# Fitting a nanobody to ribosomal protein L7Ae

How can a binder grip a surface that is both greasy and charged? This site on ribosomal protein L7Ae from Lachnospiraceae mixes aromatic rings with lysines, a glutamate and stretches of loop backbone. Covering nonpolar surface is favorable, but polar groups that lose their water need new partners.

Target sequence: MQNRTISMIGIAAKAGKVVSGEFSTEKAIKEFKAYLVIVAKDASDNTKKKFKNSTDFYKVKYVELFDKDELGRCIGKEFRASIAVTDENLANAILKTID

Starting binder, a 126-residue nanobody: QVQLQESGGGLVQAGGSLRLSCAASERSFFNNIMGWFRQGPGKEREFAAAISLIDGSTYYADSVKGRFTISRDNDKNTVYLQMNSLKPDDTAVYYCAALRSPYLEDFASESKVKYWGQGTQVTVSS

Computed backbone of the complex, before any changes:
Amino acid sequence: MQNRTISMIGIAAKAGKVVSGEFSTEKAIKEFKAYLVIVAKDASDNTKKKFKNSTDFYKVKYVELFDKDELGRCIGKEFRASIAVTDENLANAILKTID
Amino acid sequence: QVQLQESGGGLVQAGGSLRLSCAASERSFFNNIMGWFRQGPGKEREFAAAISLIDGSTYYADSVKGRFTISRDNDKNTVYLQMNSLKPDDTAVYYCAALRSPYLEDFASESKVKYWGQGTQVTVSS
Repeated sequence: MQNRTISMIGIAAKAGKVVSGEFSTEKAIKEFKAYLVIVAKDASDNTKKKFKNSTDFYKVKYVELFDKDELGRCIGKEFRASIAVTDENLANAILKTID
Repeated sequence: QVQLQESGGGLVQAGGSLRLSCAASERSFFNNIMGWFRQGPGKEREFAAAISLIDGSTYYADSVKGRFTISRDNDKNTVYLQMNSLKPDDTAVYYCAALRSPYLEDFASESKVKYWGQGTQVTVSS
């Protein structure tokens, strides 16, 4: 499960279909470019509340998965509290690995 | 795969009314705009009406404005097209469609629309 999830997120990042960081994630949500937002389990309660509310409003899937270090490594970067997947098919593929 | 299922088509006399329905599958979660196109005999498919599933705003082709009303029931993932004062020129296959966009008017551009229903026939007799 986690190995396939990590691999699929990495594929999405290499395809240029992932944005990361709180500002870029929120921008992608509000511009209807995001399909899936992943927030690190150790992100602050304020960060989680913000993204739960905006993803609900803009019809974006929301999951909490990994810690900040793991999430950053999935996409070849350092700590990341949040990422957005900006491709519908890749977002659905990632979601299937989480079930 | 998004599935859109139209219903409510049929035969009606000029001046009459019909109400079309379009139910969307759960896989349509991401789409924030739904609406209708139509294709008359020997004609290109054309935009008729669109609605935002987020704020309920609507957009109509000039040819149907004032006669057709689009509405939504978000709990049932369904949109409706109430067609009043029908004319023989309204005879067409009516297609439900769905789109994800920040701009409601993008729905009027057929090439931007991603998901289509199979269509339902509306025939308006003289």

Numbering runs sequentially along each chain and follows no antibody scheme. Nothing here is measured: all structures and outcomes are computed. Each step alters the best design so far, and its swaps are carried forward only if it improves on that design.

## Step 1: Phe30Met

Binder Phe30, in the CDR1 loop, rests against target Tyr35, Lys61 and Glu88. Should flexible methionine replace it, the target is predicted to be held far more weakly. The variant has no reliable docked position, so its contacts are unknown. A slender chain probably cannot replace the ring's broad face.

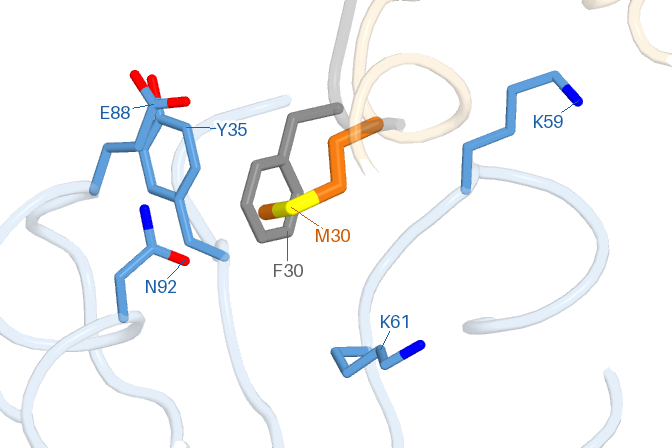
Phe30Met near target Tyr35, Lys61 and Glu88, with the old side chain gray, the new one orange and target residues blue. Each close-up shows one of several predicted models, with close polar atoms joined by dashes; the description keeps to bonds found in a majority of the models.

## Step 2: Phe29Ile

Binder Phe29, also in CDR1, lies along target Lys59, Val60 and Lys61. With isoleucine here, predicted binding drops sharply. No dependable complex emerges. Isoleucine is hydrophobic too, but its short, branched shape may fit the lysines' carbon chains less well than a flat ring.

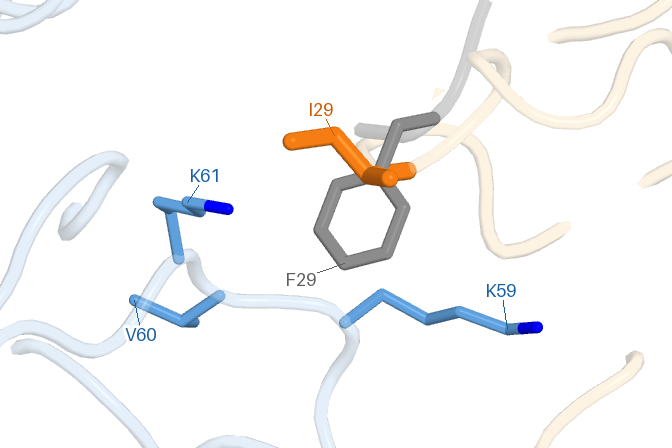
Phe29Ile beside target Lys59, Val60 and Lys61.

## Step 3: Phe29Tyr

This swap adds a hydroxyl to the same ring against target Lys59, Val60 and Lys61. The sequence containing Phe29Tyr is predicted to bind more tightly and becomes the best design so far. Tyr29 keeps those contacts and gains a backbone hydrogen bond with Lys59. Tyrosine plausibly preserves the fit while offering a polar tip suited to charged surroundings.

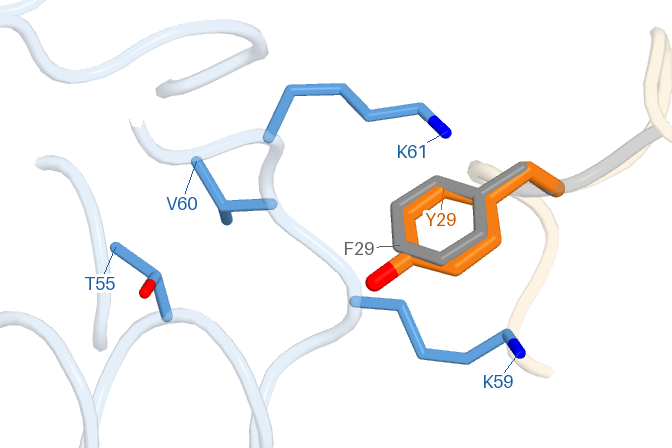
Phe29Tyr among target Thr55, Lys59, Val60 and Lys61.

## Step 4: Phe30Ala

Alanine cuts binder Phe30, which touches target Tyr35, Lys61 and Glu88, down to a methyl group. With Phe30Ala, the binder likely ranks far below the best design so far. Its placement becomes uncertain. Together with methionine, this suggests that the position needs a sizable ring.

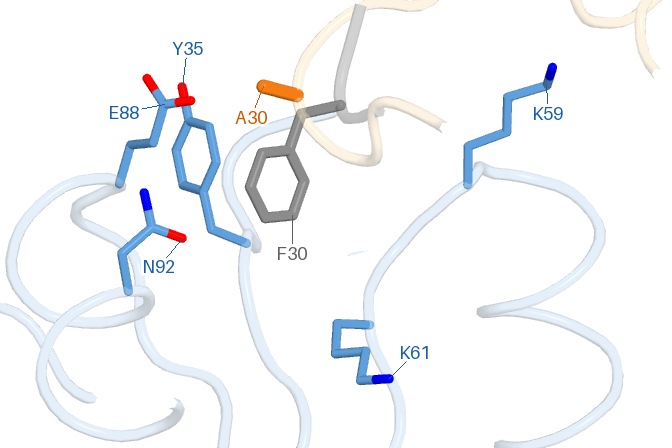
Phe30Ala near target Tyr35, Lys61 and Glu88.

## Step 5: Tyr29Trp

Tryptophan enlarges the ring at binder Tyr29, which covers target Lys59 through Lys61 and makes the backbone hydrogen bond. This variant is predicted to perform far worse than the best design so far. Trp29 touches the same residues but lacks that bond. Binder Leu53 and Ile54 gain contact with Lys59, while binder Phe30 loses Lys61. The larger ring apparently shifts the fit, and the added contacts do not compensate.

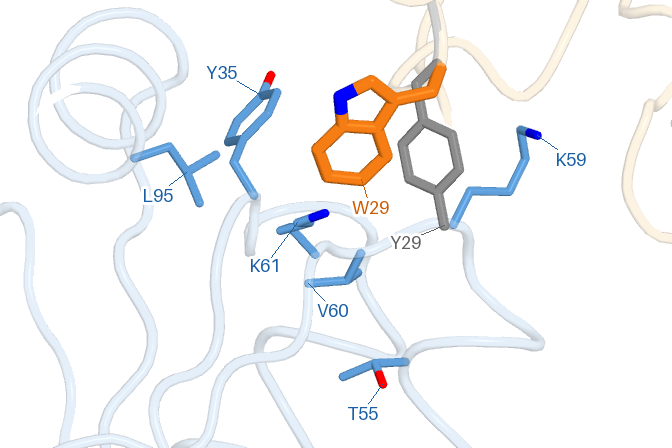
Tyr29Trp with target Tyr35, Lys59, Val60 and Lys61.

## Step 6: Tyr29Phe and Ser101Leu

Binder Tyr29, bonded to target Lys59, reverts to phenylalanine, while Ser101 in CDR3, which only grazes target Phe32, becomes leucine. Should both be adopted, the expected hold on the target is much weaker. The complex cannot be placed reliably. Reversion alone restores the starting design, a smaller setback, so leucine probably adds to the loss.

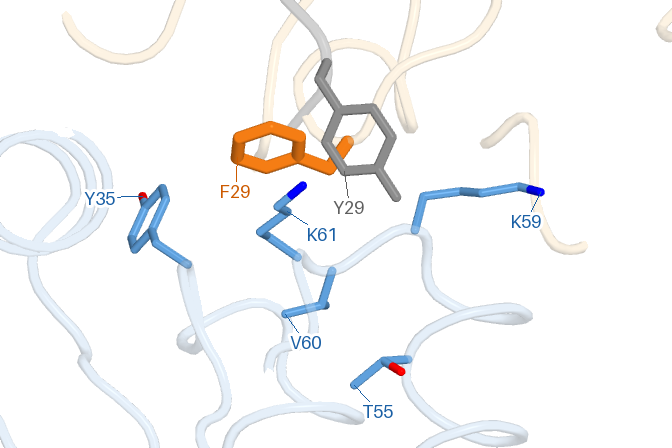
Tyr29Phe near target Lys59, Val60 and Lys61.

## Step 7: Tyr29Phe and Asp106Gly

The same reversion beside target Lys59 accompanies glycine at binder Asp106, a CDR3 residue with no lasting target contact. Predicted binding falls steeply. No trustworthy arrangement remains, and contacts do not explain so large a loss. Glycine might loosen CDR3, but it is not tested alone.

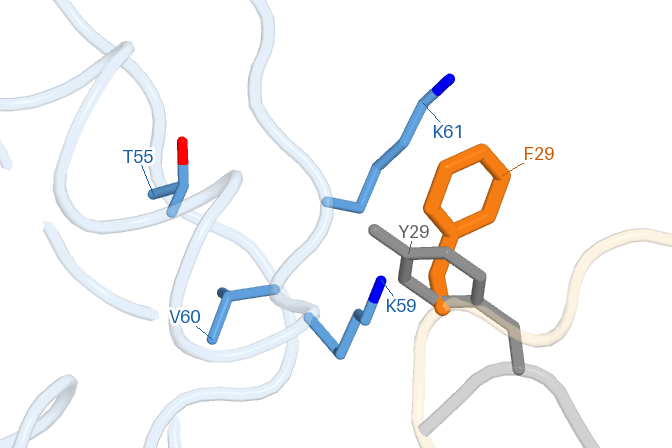
Tyr29Phe with target Thr55, Lys59, Val60 and Lys61.

## Step 8: Asn32Phe

Binder Asn32, in CDR1, sits against target Phe32. The sequence containing Asn32Phe is predicted to bind far more loosely. It settles into no clear position. Pairing two rings sounds attractive, but this space may accommodate only a compact side chain.

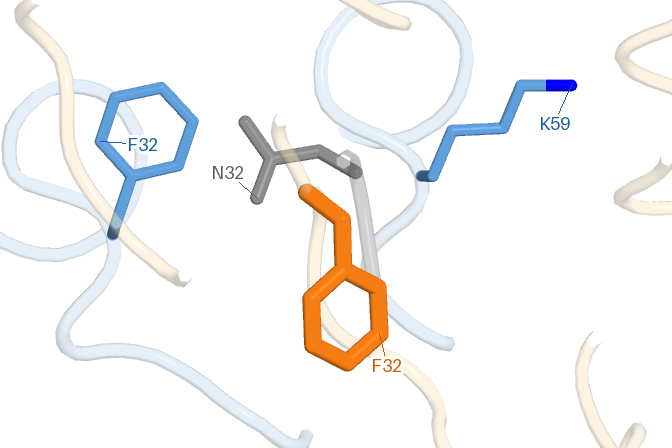
Asn32Phe beside target Phe32 and Lys59.

## Step 9: Tyr29Leu and Arg100Tyr

Leucine replaces binder Tyr29 along target Lys59 through Lys61, and tyrosine replaces binder Arg100. This CDR3 arginine hydrogen-bonds to the backbone of target Phe32, Ala34, Tyr58 and Lys59, and leans on Phe32 and Tyr35. With both swaps, the binder likely ranks far below the best design so far. Its docking is unresolved. Either swap could be responsible, since each removes a hydrogen-bonding residue.

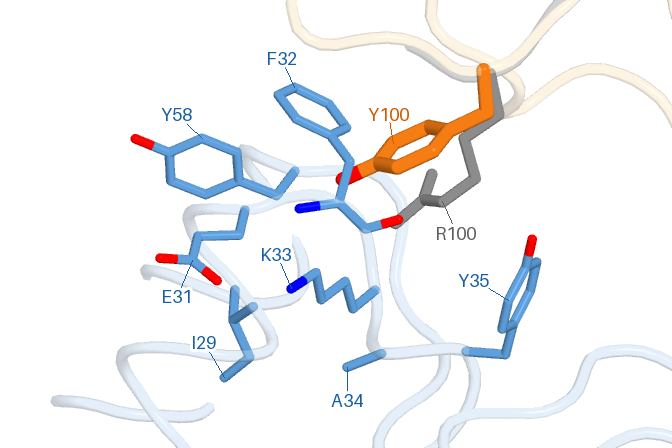
Arg100Tyr, overlaid on the earlier design's pose, near target Phe32, Ala34, Tyr35 and Tyr58.

## Step 10: Arg100Leu

Here binder Arg100, with its bonds to the target backbone, changes alone. The leucine variant is expected to perform much worse than the best design so far. It yields no convincing complex. Arginine's guanidinium group can donate hydrogen bonds to several carbonyl oxygens at once, whereas leucine's side chain donates none, which probably explains the loss.

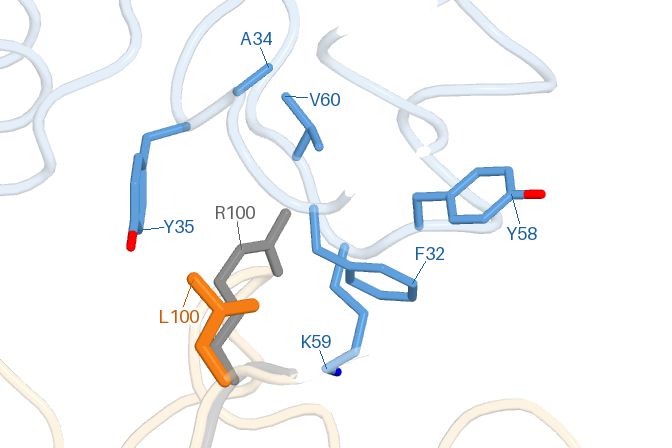
Arg100Leu, overlaid on the earlier design's pose, near target Phe32, Ala34, Tyr58 and Lys59.

## Step 11: Asn32Arg

Arginine brings length and charge to binder Asn32, next to target Phe32. Should it be adopted, the target is predicted to be held far more weakly. The binding geometry becomes doubtful. Arginine and phenylalanine differ chemically but both exceed asparagine in size, pointing to crowding as a shared cause.

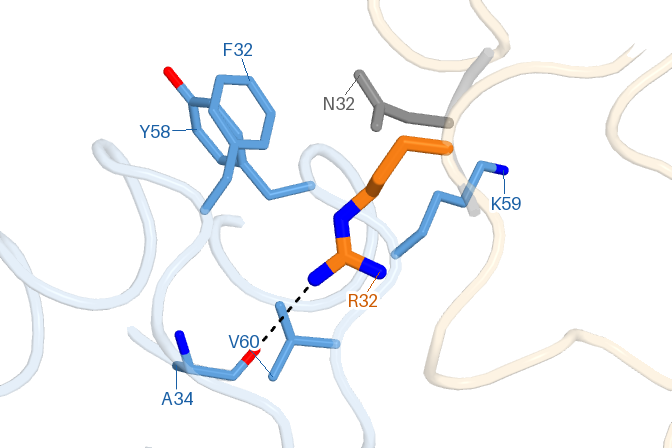
Asn32Arg near target Phe32, Tyr58 and Lys59.

## Step 12: Ser101Met

Methionine lengthens binder Ser101, which just brushes target Phe32. Computed binding goes down steeply. No well-defined complex results. Serine's marginal contact does not explain this, though a longer side chain may disturb the loop beside binder Arg100.

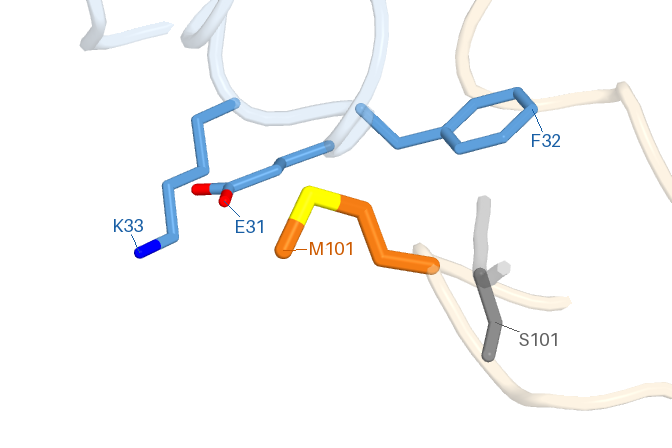
Ser101Met, overlaid on the earlier design's pose, near target Glu31, Phe32 and Lys33.

## Step 13: Pro102Asp

Binder Pro102, in CDR3, presses against target Phe32. The sequence containing Pro102Asp is expected to bind much more loosely. Its position on the target is uncertain. Aspartate removes proline's nonpolar ring and backbone restraint, and may bring a negative charge near target Glu31; any of these could matter.

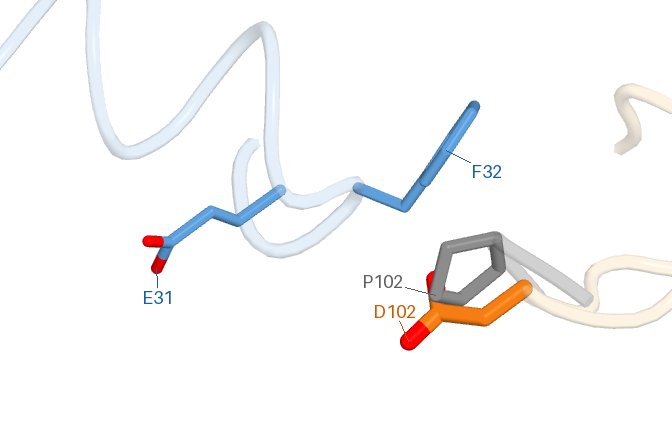
Pro102Asp beside target Glu31 and Phe32.

## Step 14: Arg100Met

Methionine retains much of the length of binder Arg100, which lies against target Phe32 and Tyr35 and bonds to the nearby backbone. With Arg100Met, the binder likely ranks far below the best design so far. Again, no credible docking emerges. Reach alone appears insufficient without arginine's charged, hydrogen-bonding tip.

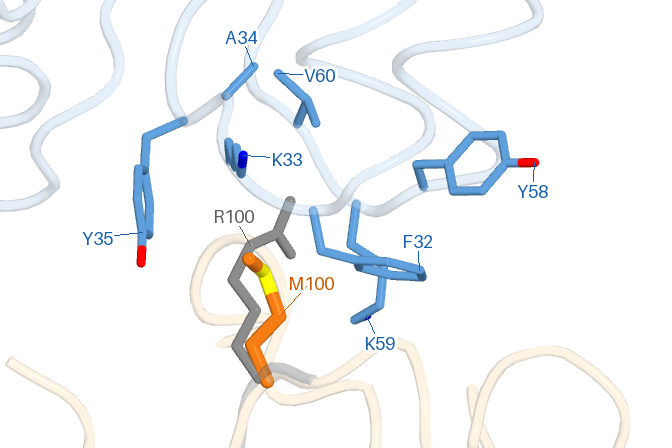
Arg100Met, overlaid on the earlier design's pose, near target Phe32, Ala34, Tyr35, Tyr58 and Lys59.

## Step 15: Ser101Phe

A ring now replaces binder Ser101 at the fringe of target Phe32. This variant is predicted to perform far worse than the best design so far. It cannot be positioned with confidence. The leucine, methionine and phenylalanine variants together suggest that the loop tolerates little hydrophobic bulk here.

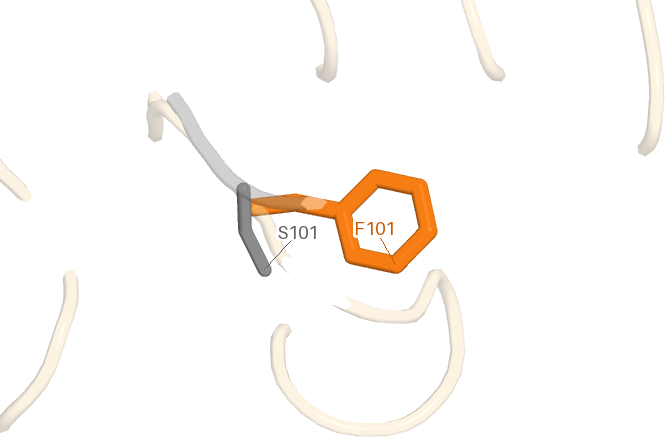
Ser101Phe, overlaid on the earlier design's pose, with no target residue close enough to be drawn.

## Step 16: Asn31Gln and Ser101Gly

Binder Asn31, in CDR1, skims target Lys59 and becomes glutamine, while binder Ser101, skimming target Phe32, becomes glycine. Should both be adopted, the target is predicted to be held more tightly, so both are carried forward. Gln31 lightly touches Lys59 and Glu88, Gly101 still grazes Phe32, and binder Tyr115 loses its hydrogen bond to target Glu88. These contacts do not explain the gain. Glycine may ease the loop's fit, but neither swap can be credited separately.

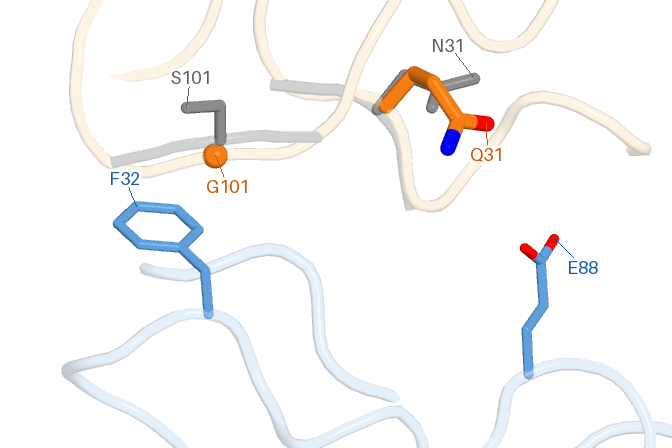
Asn31Gln and Ser101Gly with target Phe32 and Glu88.

## Step 17: Phe30Trp

Tryptophan enlarges binder Phe30 against target Tyr35, Lys61 and Glu88. Predicted binding goes up, and the swap is kept. Trp30 retains those contacts, reaches helix residues Asn92 and Leu95, and hydrogen-bonds to the backbone of Tyr35. Binder Arg27 now lies against target Glu88, forms a salt bridge with it and hydrogen-bonds to target Asn89, while binder Lys114 loses its salt bridge to Glu88. The indole probably suits this spot because it combines a wider face with an NH donor.

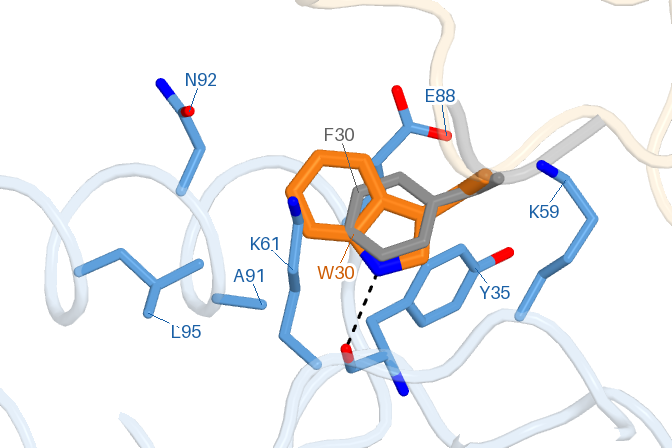
Phe30Trp among target Tyr35, Lys61, Glu88, Asn92 and Leu95.

## The design with Phe29Tyr, Phe30Trp, Asn31Gln and Ser101Gly

The best design overall carries these four swaps and is predicted to bind far better than the starting nanobody. Its interface is modelled with confidence and again includes the hydrogen bond from binder Tyr115 to target Glu88.

Final sequence: QVQLQESGGGLVQAGGSLRLSCAASERSYWQNIMGWFRQGPGKEREFAAAISLIDGSTYYADSVKGRFTISRDNDKNTVYLQMNSLKPDDTAVYYCAALRGPYLEDFASESKVKYWGQGTQVTVSS

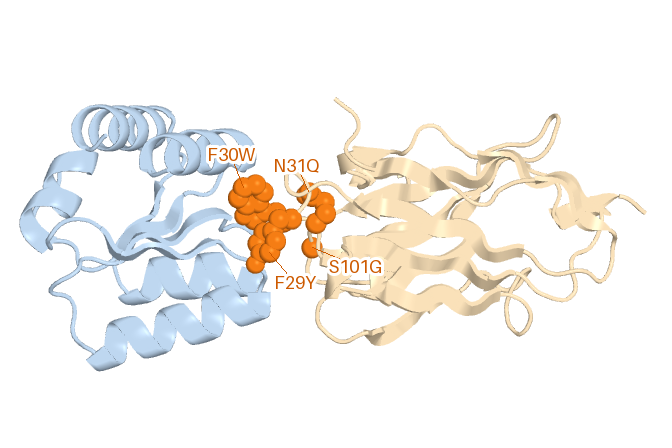
The final complex, with the target pale blue, the binder pale orange and side chains that differ from the start as orange spheres.

## What this target wants from a binder

The predictions favor two aromatic residues in CDR1, each matched to its place. Binder position 29 prefers tyrosine along target Lys59 and Lys61, over phenylalanine and especially isoleucine or tryptophan. Position 30 prefers tryptophan, spanning target Tyr35 to Leu95, and fares poorly with methionine or alanine.

In CDR3, they favor arginine at position 100 to bond with the target's backbone. Around target Phe32, the modelled interface uses compact Asn32, Pro102 and, from CDR2, Ile54. Binder Arg27 and Tyr115 supply polar partners for target Glu88, although they, like Ile54, are never varied. Position 101 is best kept small, with glycine favored when paired with Gln31.

The predictions argue against large side chains at binder positions 32 and 101, aspartate at 102, and hydrophobic substitutes for Arg100. Added size is favored where it brings both close packing and a hydrogen bond, as at position 30.